# Side-chain changes in an antibody Fv designed against polyhydroxyalkanoic acid synthase

The site on polyhydroxyalkanoic acid synthase from Corallincola posed a problem of mixed chemistry. Nonpolar helical side chains lay beside charged and polar residues, so a binder had to cover an oily surface without leaving the neighbouring groups stripped of water and short of partners. All structures and binding changes described here were predicted computationally, and none was observed in an experiment.

Target sequence: MAAILLVRAHDLGHDKVRELSEKVADKLAEKYGIEWQWQEELLIFTHDGGADGHLRPTEHQLEISIKLGFMLSLFKDSIETSINEQLDRLLS

Starting Fv: VH: QVQLVESGGGLIQPGGSLRLSCAVSGFSISTALLTWVRQAPGKGLEWVSVIFLSFPPNYADSVVGRFTISRDNSKNTLYLQMNSLRAEDTAVYYCASTVFDEEEESVDDYWGQGTLVTVSS VL: DIQMTQSPSTLSASVGDRVTITCRASQSIFTSLAWYQQKPGKAPKLLIYDASTLLSGVPSRFSGSGSGTEFTLTISSLQPDDFATYYCQQYFIFPKSTFGQGTKVDIK

Predicted complex (target, then binder):
């Protein structure tokens, strides 16, 4: 089992970072076929390949936590690189 | 007992089409990493295509736009539709699968015997 | 695309020899590298993934090492069953992959 944990600072404020979180989730759904929903302050997502995780937007940070099942853990470095590139574009 | 059996190879003229099948027994293909790999006579291995879960299928540059990978989970069968065939597509085509064995916490690797596709006038 | 270059292309060795095969990636692939064995007329067989992890049932004389751009497959004491062609494969650009050109291990 492997995990990806990313934390990014931002100056968007709570409402805008929640909207950004939905944009990130929609991109992941489009690219990887995840399903997502809000659960209070967390955007929860799952993938049928054995991945689940959440985005936690706060006033000054966006946290992303992903647990990877064994098969997807083989691609951890690639997935993490791809997510970081998406975050760089969206938070620039 | 795990078995992958390719079929549908043969002799075809350039520009023709063939559909390869890979019948799988011994595990469910629905969660497996499924690939096609080809080997021209006397040459090395060339990765061709992959289908895995809900990820978009993907292809080598040499075949993109001409080949389509698909699967039918109810028949436990993987397919490769090959259109606009060229002489350089001549090869033995293998289907292969990588499967996680939860009991042993290990990866298993399975290959078929290959099916020969010859593209010649 | 990531090119994978193997060396040597061919080697001759005797039973009992230590054999080392090198694979170089055109860019960092971290540890997203696999090694395969293929005998004439047979399908390939996965030996190692994640650069150094042996599949269940692969003899312990096989080992893999490396990260980034340089990787090695080592057979500590070559056996008659090991005369074959060996391929490395990168799978870093998920879901695409590429193979090296192969290394043939012949009997001396």
């Amino acid at each position: 089992m492997a995990a990806i944990l990313l934390v990014r600072a931002h100056d968007l404020g709570h409402d805008k970072v929640r909207e950004l979180s939905e944009k990130v989730a929609d991109k992941l759904a489009e690219k990887y076929g995840i399903e997502w929903q809000w659960q209070e302050e967390l955007l929860i997502f799952t993938h049928d390949g054995g991945a689940d995780g959440h985005l936690r937007p706060t006033e000054h940070q966006l946290e992303i936590s992903i647990k990877l099942g064994f098969m997807l853990s083989l691609f951890k470095d690639s997935i993490e690189t791809s997510i970081n590139e998406q975050l760089d574009r969206l938070l620039s | 007992q795990v078995q992958l059996v390719e079929s549908g190879g043969g002799l075809i003229q350039p520009g023709g089409s063939l559909r390869l099948s890979c019948a799988v027994s011994g595990f469910s293909i629905s969660t497996a990493l499924l690939t096609w790999v080809r080997q021209a006579p006397g040459k090395g291995l060339e990765w061709v295509s992959v289908i895995f879960l809900s990820f978009p299928p993907n292809y080598a540059d040499s075949v993109v736009g001409r080949f389509t990978i698909s699967r039918d989970n109810s028949k436990n069968t993987l397919y490769l539709q090959m259109n606009s065939l060229r002489a350089e597509d001549t090869a033995v085509y293998y289907c292969a699968s990588t499967v996680f064995d939860e009991e042993e916490e290990s990866v298993d690797d399975y290959w078929g015997q290959g099916t020969l596709v010859t593209v010649s006038s | 695309d990531i090119q994978m270059t193997q060396s040597p292309s061919t080697l001759s060795a005797s039973v009992g020899d230590r054999v080392t095969i090198t694979c170089r990636a055109s860019q960092s692939i971290f540890t997203s590298l696999a090694w395969y064995q293929q005998k004439p007329g047979k399908a390939p067989k996965l030996l190692i993934y994640d650069a150094s992890t042996l599949l269940s049932g692969v003899p312990s004389r096989f080992s893999g090492s490396g990260s980034g751009t340089e990787f090695t497959l080592t057979i500590s004491s070559l056996q008659p069953d090991d005369f074959a062609t060996y391929y490395c494969q990168q799978y870093f650009i998920f879901p695409k992959s590429t193979f090296g050109q192969g290394t043939k291990v012949d009997i001396k």

Binder residues carry the prefix H: (heavy chain) or L: (light chain), and target residues carry none. Numbering runs sequentially along each chain and follows no antibody scheme. Each round modified the current lead, initially the starting Fv.

## Round 1: H:p.Phe55Leu

Judged against the current lead, the H:p.Phe55Leu variant's predicted hold on the target was neither firmer nor looser. In CDR-H2, H:Phe55 had rested against Tyr32, His47 and Leu72, whereas leucine retained only Tyr32. A smaller nonpolar group apparently sufficed despite its narrower reach. The phenylalanine was kept.

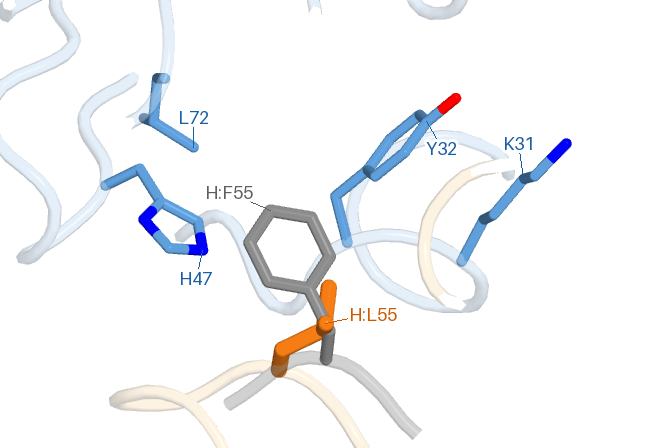
H:p.Phe55Leu is shown with the old side chain in gray, the new one in orange, and target residues Lys31, Tyr32, His47 and Leu72 in blue. Dashes in these pictures mark polar contacts in a single prediction; the description keeps to bonds found in a majority of the models.

## Round 2: L:p.Tyr49Leu

The computed comparison of L:p.Tyr49Leu with the current lead came out equivalent. This framework position met Leu74 with either side chain, suggesting that the contact depended on nonpolar surface more than on an aromatic ring. The change was not carried forward.

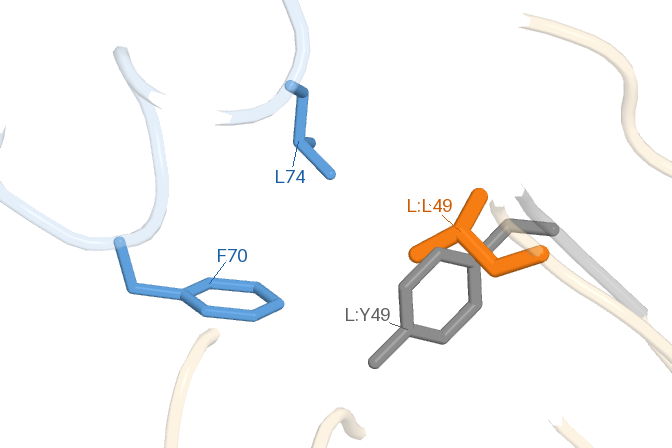
L:p.Tyr49Leu is shown with target residues Phe70 and Leu74.

## Round 3: H:p.Phe55Tyr

When H:p.Phe55Tyr was tried, modelled binding dropped. Phenylalanine had lain among Tyr32, His47 and Leu72, but the tyrosine variant could not be placed reliably on the target. Since leucine had been tolerated, the cost of burying a polar hydroxyl was a possible cause, although no dependable structure supported it. The change was discarded.

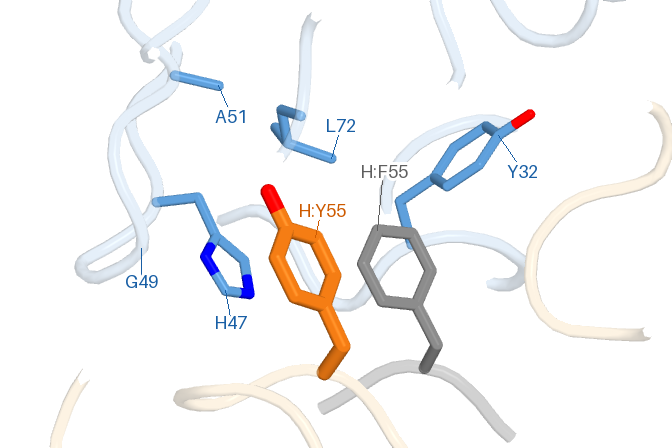
H:p.Phe55Tyr is shown with target residues Tyr32, His47, Gly49, Ala51 and Leu72.

## Round 4: H:p.Leu53Thr

In essence, H:p.Leu53Thr pushed predicted binding upward. The CDR-H2 leucine had contacted only Gly49, while threonine also lay against Asp48 and hydrogen-bonded to it. A small side chain with a hydroxyl plausibly suited this acidic loop better than a hydrocarbon did.

Elsewhere, H:Phe52 reached Gly49, and H:Glu102 met Gly69 and bonded to the Phe70 backbone, while H:Ser54 lost its hydrogen bond to His47. The benefit may therefore have been partly indirect. This variant became the current lead.

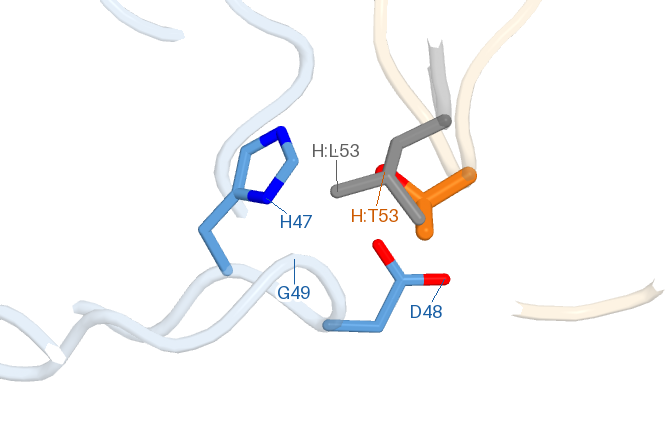
H:p.Leu53Thr is shown with target residues His47, Asp48 and Gly49.

## Round 5: H:p.Glu105Gln

There was reason to expect that H:p.Glu105Gln made binding neither stronger nor weaker. The CDR-H3 glutamate had leaned on Phe70, but its neutral counterpart found no lasting partner. H:Glu102 also lost its interactions with Gly69 and Phe70, while H:Phe52 gained contact with Leu72, perhaps in compensation. The glutamate was retained.

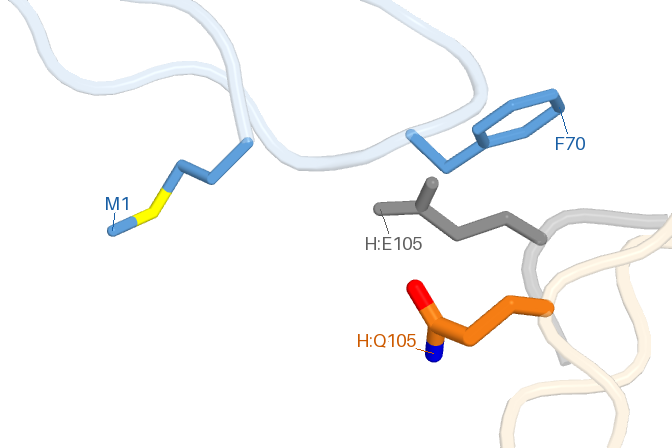
H:p.Glu105Gln is shown with target residues Met1 and Phe70.

## Round 6: H:p.Leu34Asn

Checked computationally, H:p.Leu34Asn looked like an improvement. Neither residue at this CDR-H1 position engaged the target consistently. L:Phe92 gained contact with Thr81, but H:Phe52 left Gly49, L:Phe94 left Met71, and the hydrogen bond from H:Thr53 to Asp48 disappeared. These shifts did not explain the gain, which may have arisen within the antibody. The change joined H:p.Leu53Thr in the current lead.

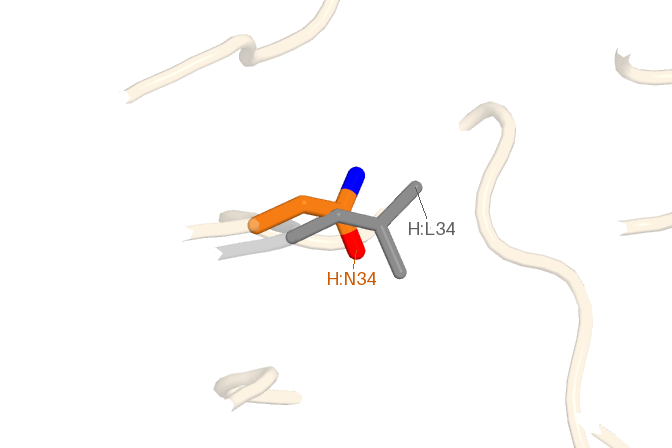
H:p.Leu34Asn is shown with no target residue near enough to draw.

## Round 7: L:p.Phe92Asn

Relative to the current lead, L:p.Phe92Asn left the predicted grip about the same. In CDR-L3, the ring had covered Asp77, Ser78 and Thr81. Asparagine preserved only the hydrogen bond to Ser78, which came from the binder's main chain and so needed no ring. Renewed contacts of H:Phe52 with Gly49, H:Thr53 with Asp48 and L:Phe94 with Met71 may have offset the loss. The change was not adopted.

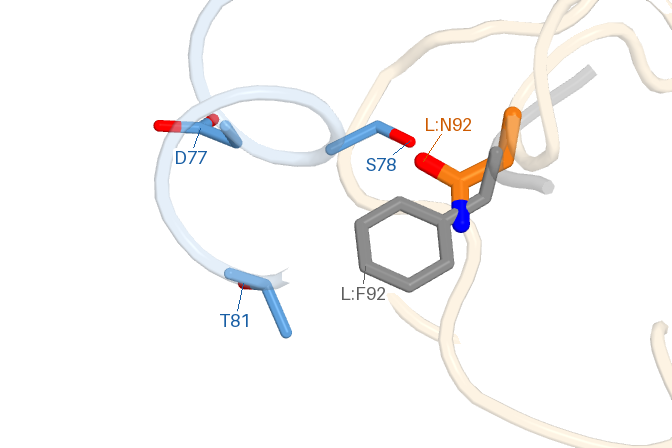
L:p.Phe92Asn is shown with target residues Asp77, Ser78 and Thr81.

## Round 8: H:p.Phe55Leu/H:p.Asp101Glu/H:p.Ser106Thr

The prediction for H:p.Phe55Leu/H:p.Asp101Glu/H:p.Ser106Thr came out far worse than that for the current lead. Beforehand, H:Phe55 had contacted Tyr32, His47 and Leu72, while H:Asp101 and H:Ser106 in CDR-H3 had only grazed Phe70. Afterwards, no trustworthy arrangement of the complex emerged. The leucine had been tolerated alone in an earlier background, which cast suspicion on the CDR-H3 changes or on the combination without isolating a cause. All three were discarded.

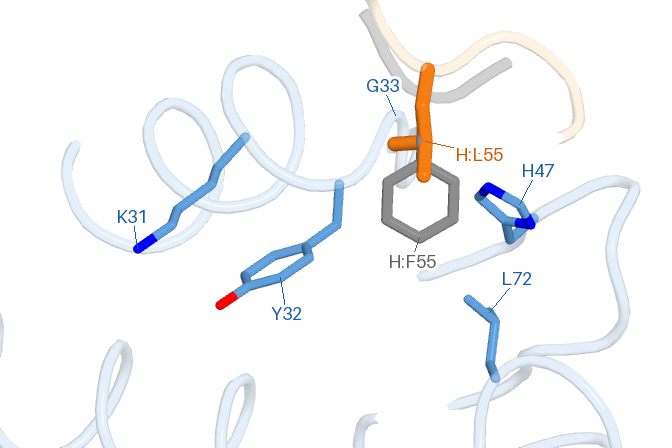
H:p.Phe55Leu is shown with target residues Lys31, Tyr32, Gly33, His47 and Leu72.

## Round 9: H:p.Phe100Arg

With H:p.Phe100Arg, binding fell in the model. The CDR-H3 phenylalanine had spanned Phe70, Met71 and Leu74, of which arginine kept only Phe70. H:Glu102 lost its contact with Phe70 and its hydrogen bonds to the backbone of Phe70 and Met71, although H:Thr53 gained contact with Asp48. A long, charged side chain probably suited this hydrophobic patch poorly and disturbed the surrounding loop. The current lead stood.

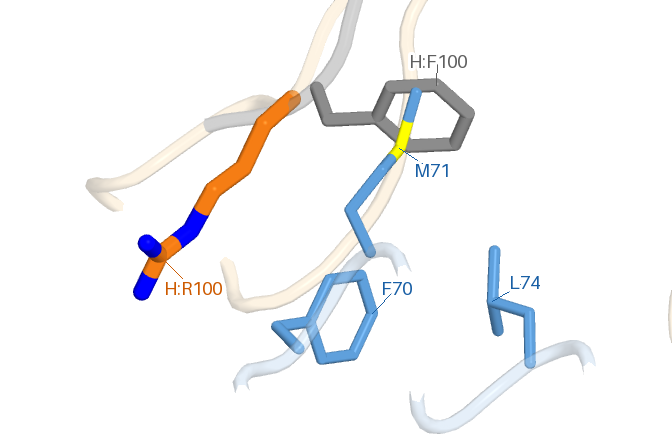
H:p.Phe100Arg is shown with target residues Phe70, Met71 and Leu74.

## Round 10: H:p.Phe52Ala

H:p.Phe52Ala drove predicted binding sharply downward. This CDR-H2 ring had sat against Met71 and Leu72, and alanine maintained contact with neither. H:Thr53 also left Gly49, and H:Ser54 exchanged its hydrogen bonds to Asp48 for one from its own backbone to His47, while L:Phe94 picked up Tyr32. The ring seemed both to bury nonpolar surface and to position the rest of its loop. The change was rejected.

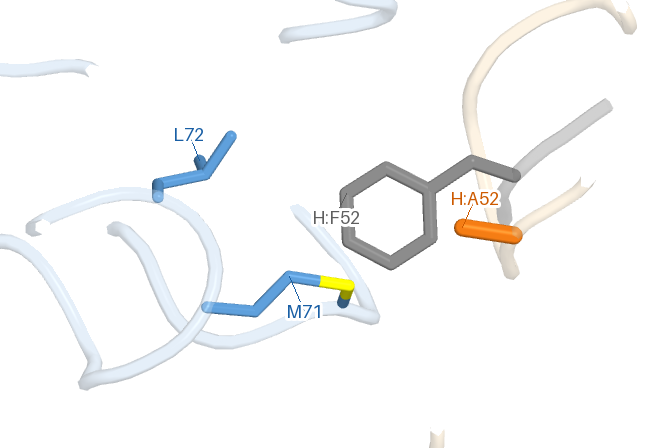
H:p.Phe52Ala is shown with target residues Met71 and Leu72.

## Round 11: L:p.Tyr49Phe

L:p.Tyr49Phe was expected neither to strengthen nor to weaken binding. Contact with Leu74 survived removal of the hydroxyl. Together with the earlier leucine result, this suggested that several sizeable hydrophobic side chains could serve at this framework position. Tyrosine remained in place.

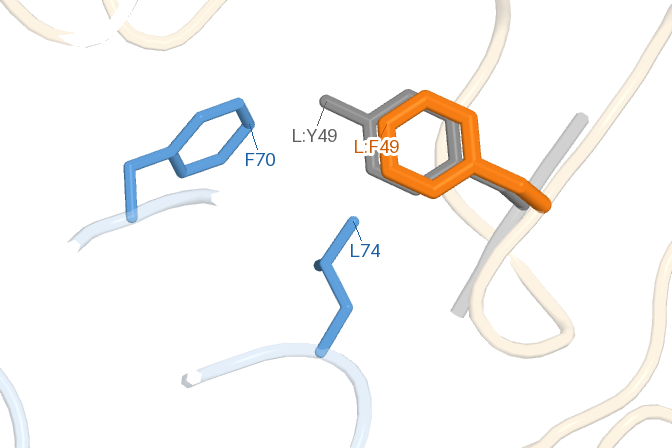
L:p.Tyr49Phe is shown with target residues Phe70 and Leu74.

## Round 12: H:p.Asp101Ile

In the calculation, H:p.Asp101Ile appeared to make little difference. Aspartate and isoleucine each only brushed Phe70, so this CDR-H3 side chain was probably too peripheral for the loss of charge or the added hydrocarbon to matter. The change was set aside.

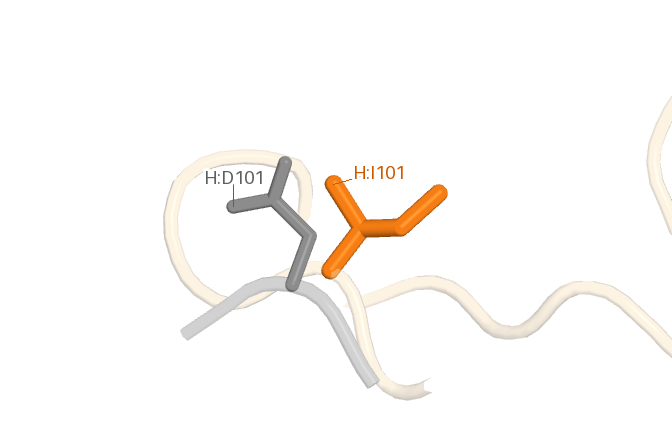
H:p.Asp101Ile is shown without target residues, as none lay close enough to draw.

## Round 13: H:p.Ala32Ser/H:p.Val50Met/H:p.Phe100Val

Judged against the current lead, the H:p.Ala32Ser/H:p.Val50Met/H:p.Phe100Val variant had a far firmer predicted hold. Positions H:32 in CDR-H1 and H:50 in CDR-H2 made no persistent contact with the target before or after. H:Val100 kept Phe70 and Met71 but gave up Leu74, while H:Phe52 regained Gly49 and H:Thr53 regained Asp48.

A compact nonpolar residue at H:100 may have let the surfaces settle together, or the other changes may have adjusted the loops from within. Their contributions could not be separated, and all three entered the current lead.

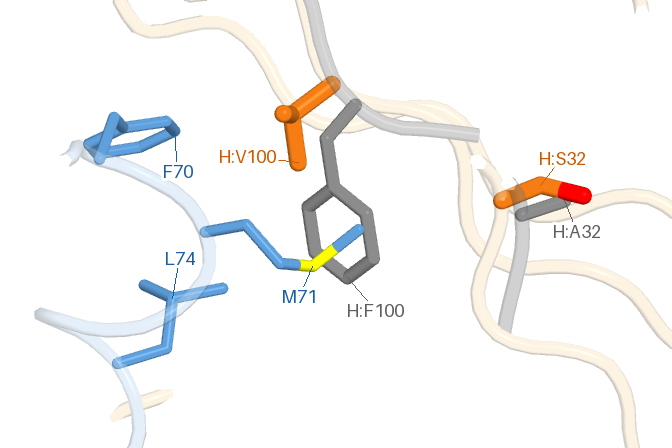
H:p.Phe100Val and H:p.Ala32Ser are shown with target residues Phe70, Met71 and Leu74.

## Round 14: H:p.Ser54Asp

When H:p.Ser54Asp was introduced, modelled binding declined. The CDR-H2 serine had hydrogen-bonded to Asp48 through both its backbone and its side chain. Aspartate still touched Asp48 but lost those bonds and brought a negative charge close to both Glu35 and Asp48. Replacing a hydrogen-bond donor with a repelling carboxylate was the likely cost, and serine was kept.

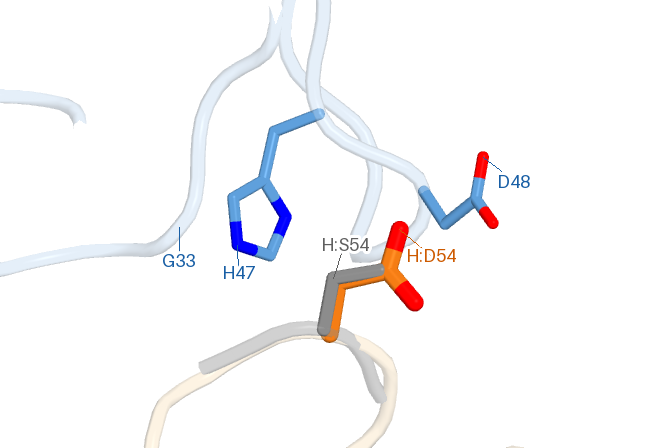
H:p.Ser54Asp is shown with target residues Gly33, His47 and Asp48.

## Round 15: L:p.Tyr91Phe

L:p.Tyr91Phe moved predicted binding in neither direction. Both rings at this CDR-L3 position lay against Phe75, which implied that the hydroxyl added little to the aromatic contact. The current lead was unchanged.

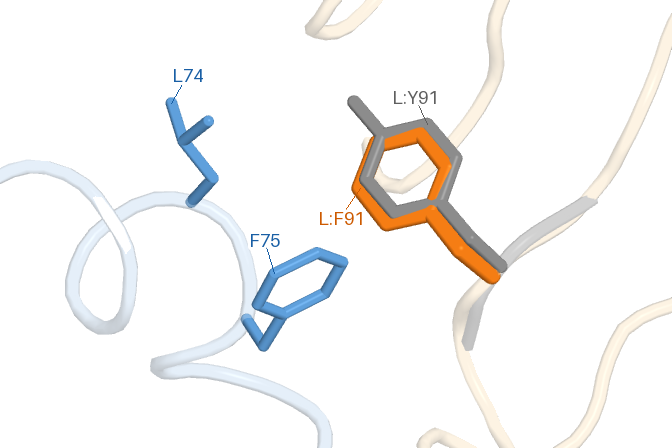
L:p.Tyr91Phe is shown with target residues Leu74 and Phe75.

## Round 16: L:p.Phe30Asp

There was reason to expect that L:p.Phe30Asp weakened binding. The CDR-L1 phenylalanine had rested on Asp77, and aspartate stayed in contact, placing like charges side by side. L:Phe92 also lost its packing against Ser78 and Thr81. Repulsion plausibly loosened this edge of the interface, and the change was dropped.

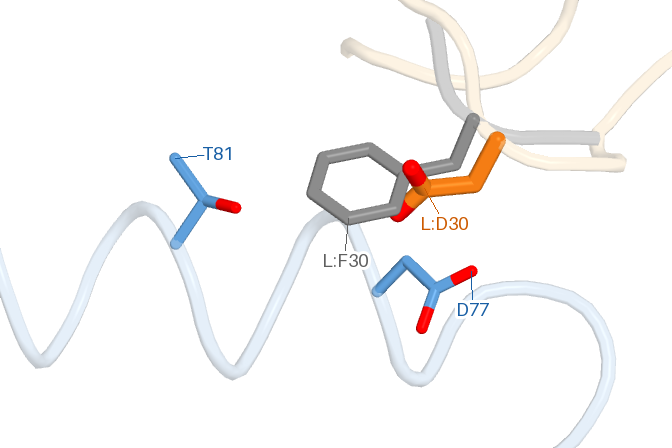
L:p.Phe30Asp is shown with target residues Asp77 and Thr81.

## Round 17: H:p.Ser106Val

Assessed computationally, H:p.Ser106Val looked like a large step down. Serine had made only glancing contact with Phe70, yet the valine variant yielded no dependable binding geometry, so direct contacts did not explain the loss. Valine branches at the beta carbon, as did the threonine placed here in round 8, and such branching may have distorted CDR-H3. Serine was retained.

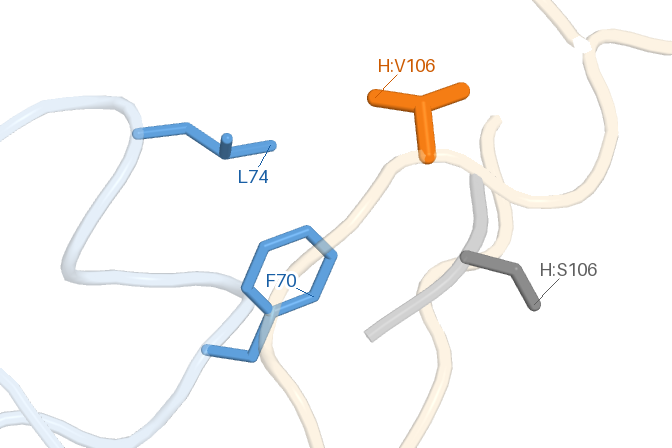
H:p.Ser106Val is shown overlaid on the earlier design's pose, with target residues Phe70 and Leu74.

## Round 18: H:p.Val100Ala

Compared with the current lead, H:p.Val100Ala was computed to be roughly equivalent. Alanine kept valine's contact with Met71 but not that with Phe70, and H:Phe52 withdrew from Gly49. Read alongside the arginine result, this suggested that nonpolar character mattered more than bulk at H:100. Valine stayed.

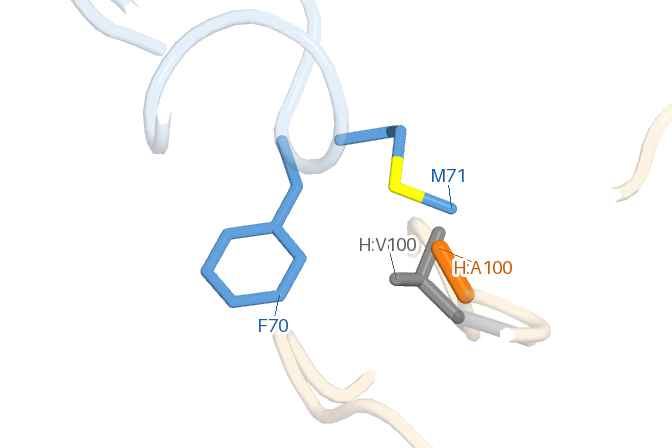
H:p.Val100Ala is shown with target residues Phe70 and Met71.

## The resulting design

The best design was the round 13 variant, carrying H:p.Ala32Ser/H:p.Leu34Asn/H:p.Val50Met/H:p.Leu53Thr/H:p.Phe100Val with an unaltered light chain. Its predicted binding was far better than that of the starting Fv, and its interface was modelled with confidence.

Final Fv: VH: QVQLVESGGGLIQPGGSLRLSCAVSGFSISTSLNTWVRQAPGKGLEWVSMIFTSFPPNYADSVVGRFTISRDNSKNTLYLQMNSLRAEDTAVYYCASTVVDEEEESVDDYWGQGTLVTVSS VL: DIQMTQSPSTLSASVGDRVTITCRASQSIFTSLAWYQQKPGKAPKLLIYDASTLLSGVPSRFSGSGSGTEFTLTISSLQPDDFATYYCQQYFIFPKSTFGQGTKVDIK

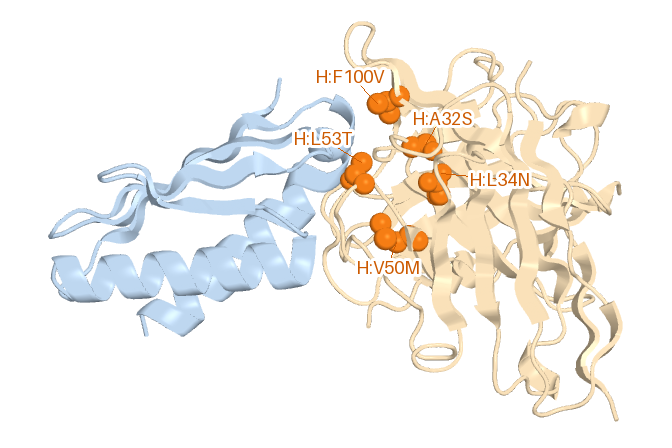
The whole final complex is shown with the target in pale blue, the binder in pale orange, and side chains that differ from the start as orange spheres.

## What the predictions favored at this site

The predictions favored nonpolar cover over the target's Phe70, Met71, Leu72, Leu74 and Phe75. The large ring of H:Phe52 could not be cut back to alanine without a heavy penalty, whereas valine or alanine sufficed at H:100. Phenylalanine or leucine served at H:55, either aromatic residue tested served at L:91, and L:49 accepted tyrosine, phenylalanine or leucine. H:Val107 and L:Phe94 added to this cover, and H:Glu102 bonded to the backbone of Phe70 and Met71, but these were never varied.

Near the acidic residues, uncharged partners were preferred: small hydroxyl-bearing side chains at H:53 and H:54 beside Asp48, and phenylalanine at L:30 beside Asp77. Away from direct contact, asparagine was favored over leucine at H:34, while H:Ser32 and H:Met50 were supported only in combination with H:Val100.

The predictions argued against carboxylates at H:54 and L:30, arginine at H:100, tyrosine at H:55, alanine at H:52, and valine, or possibly any beta-branched residue, in place of H:Ser106.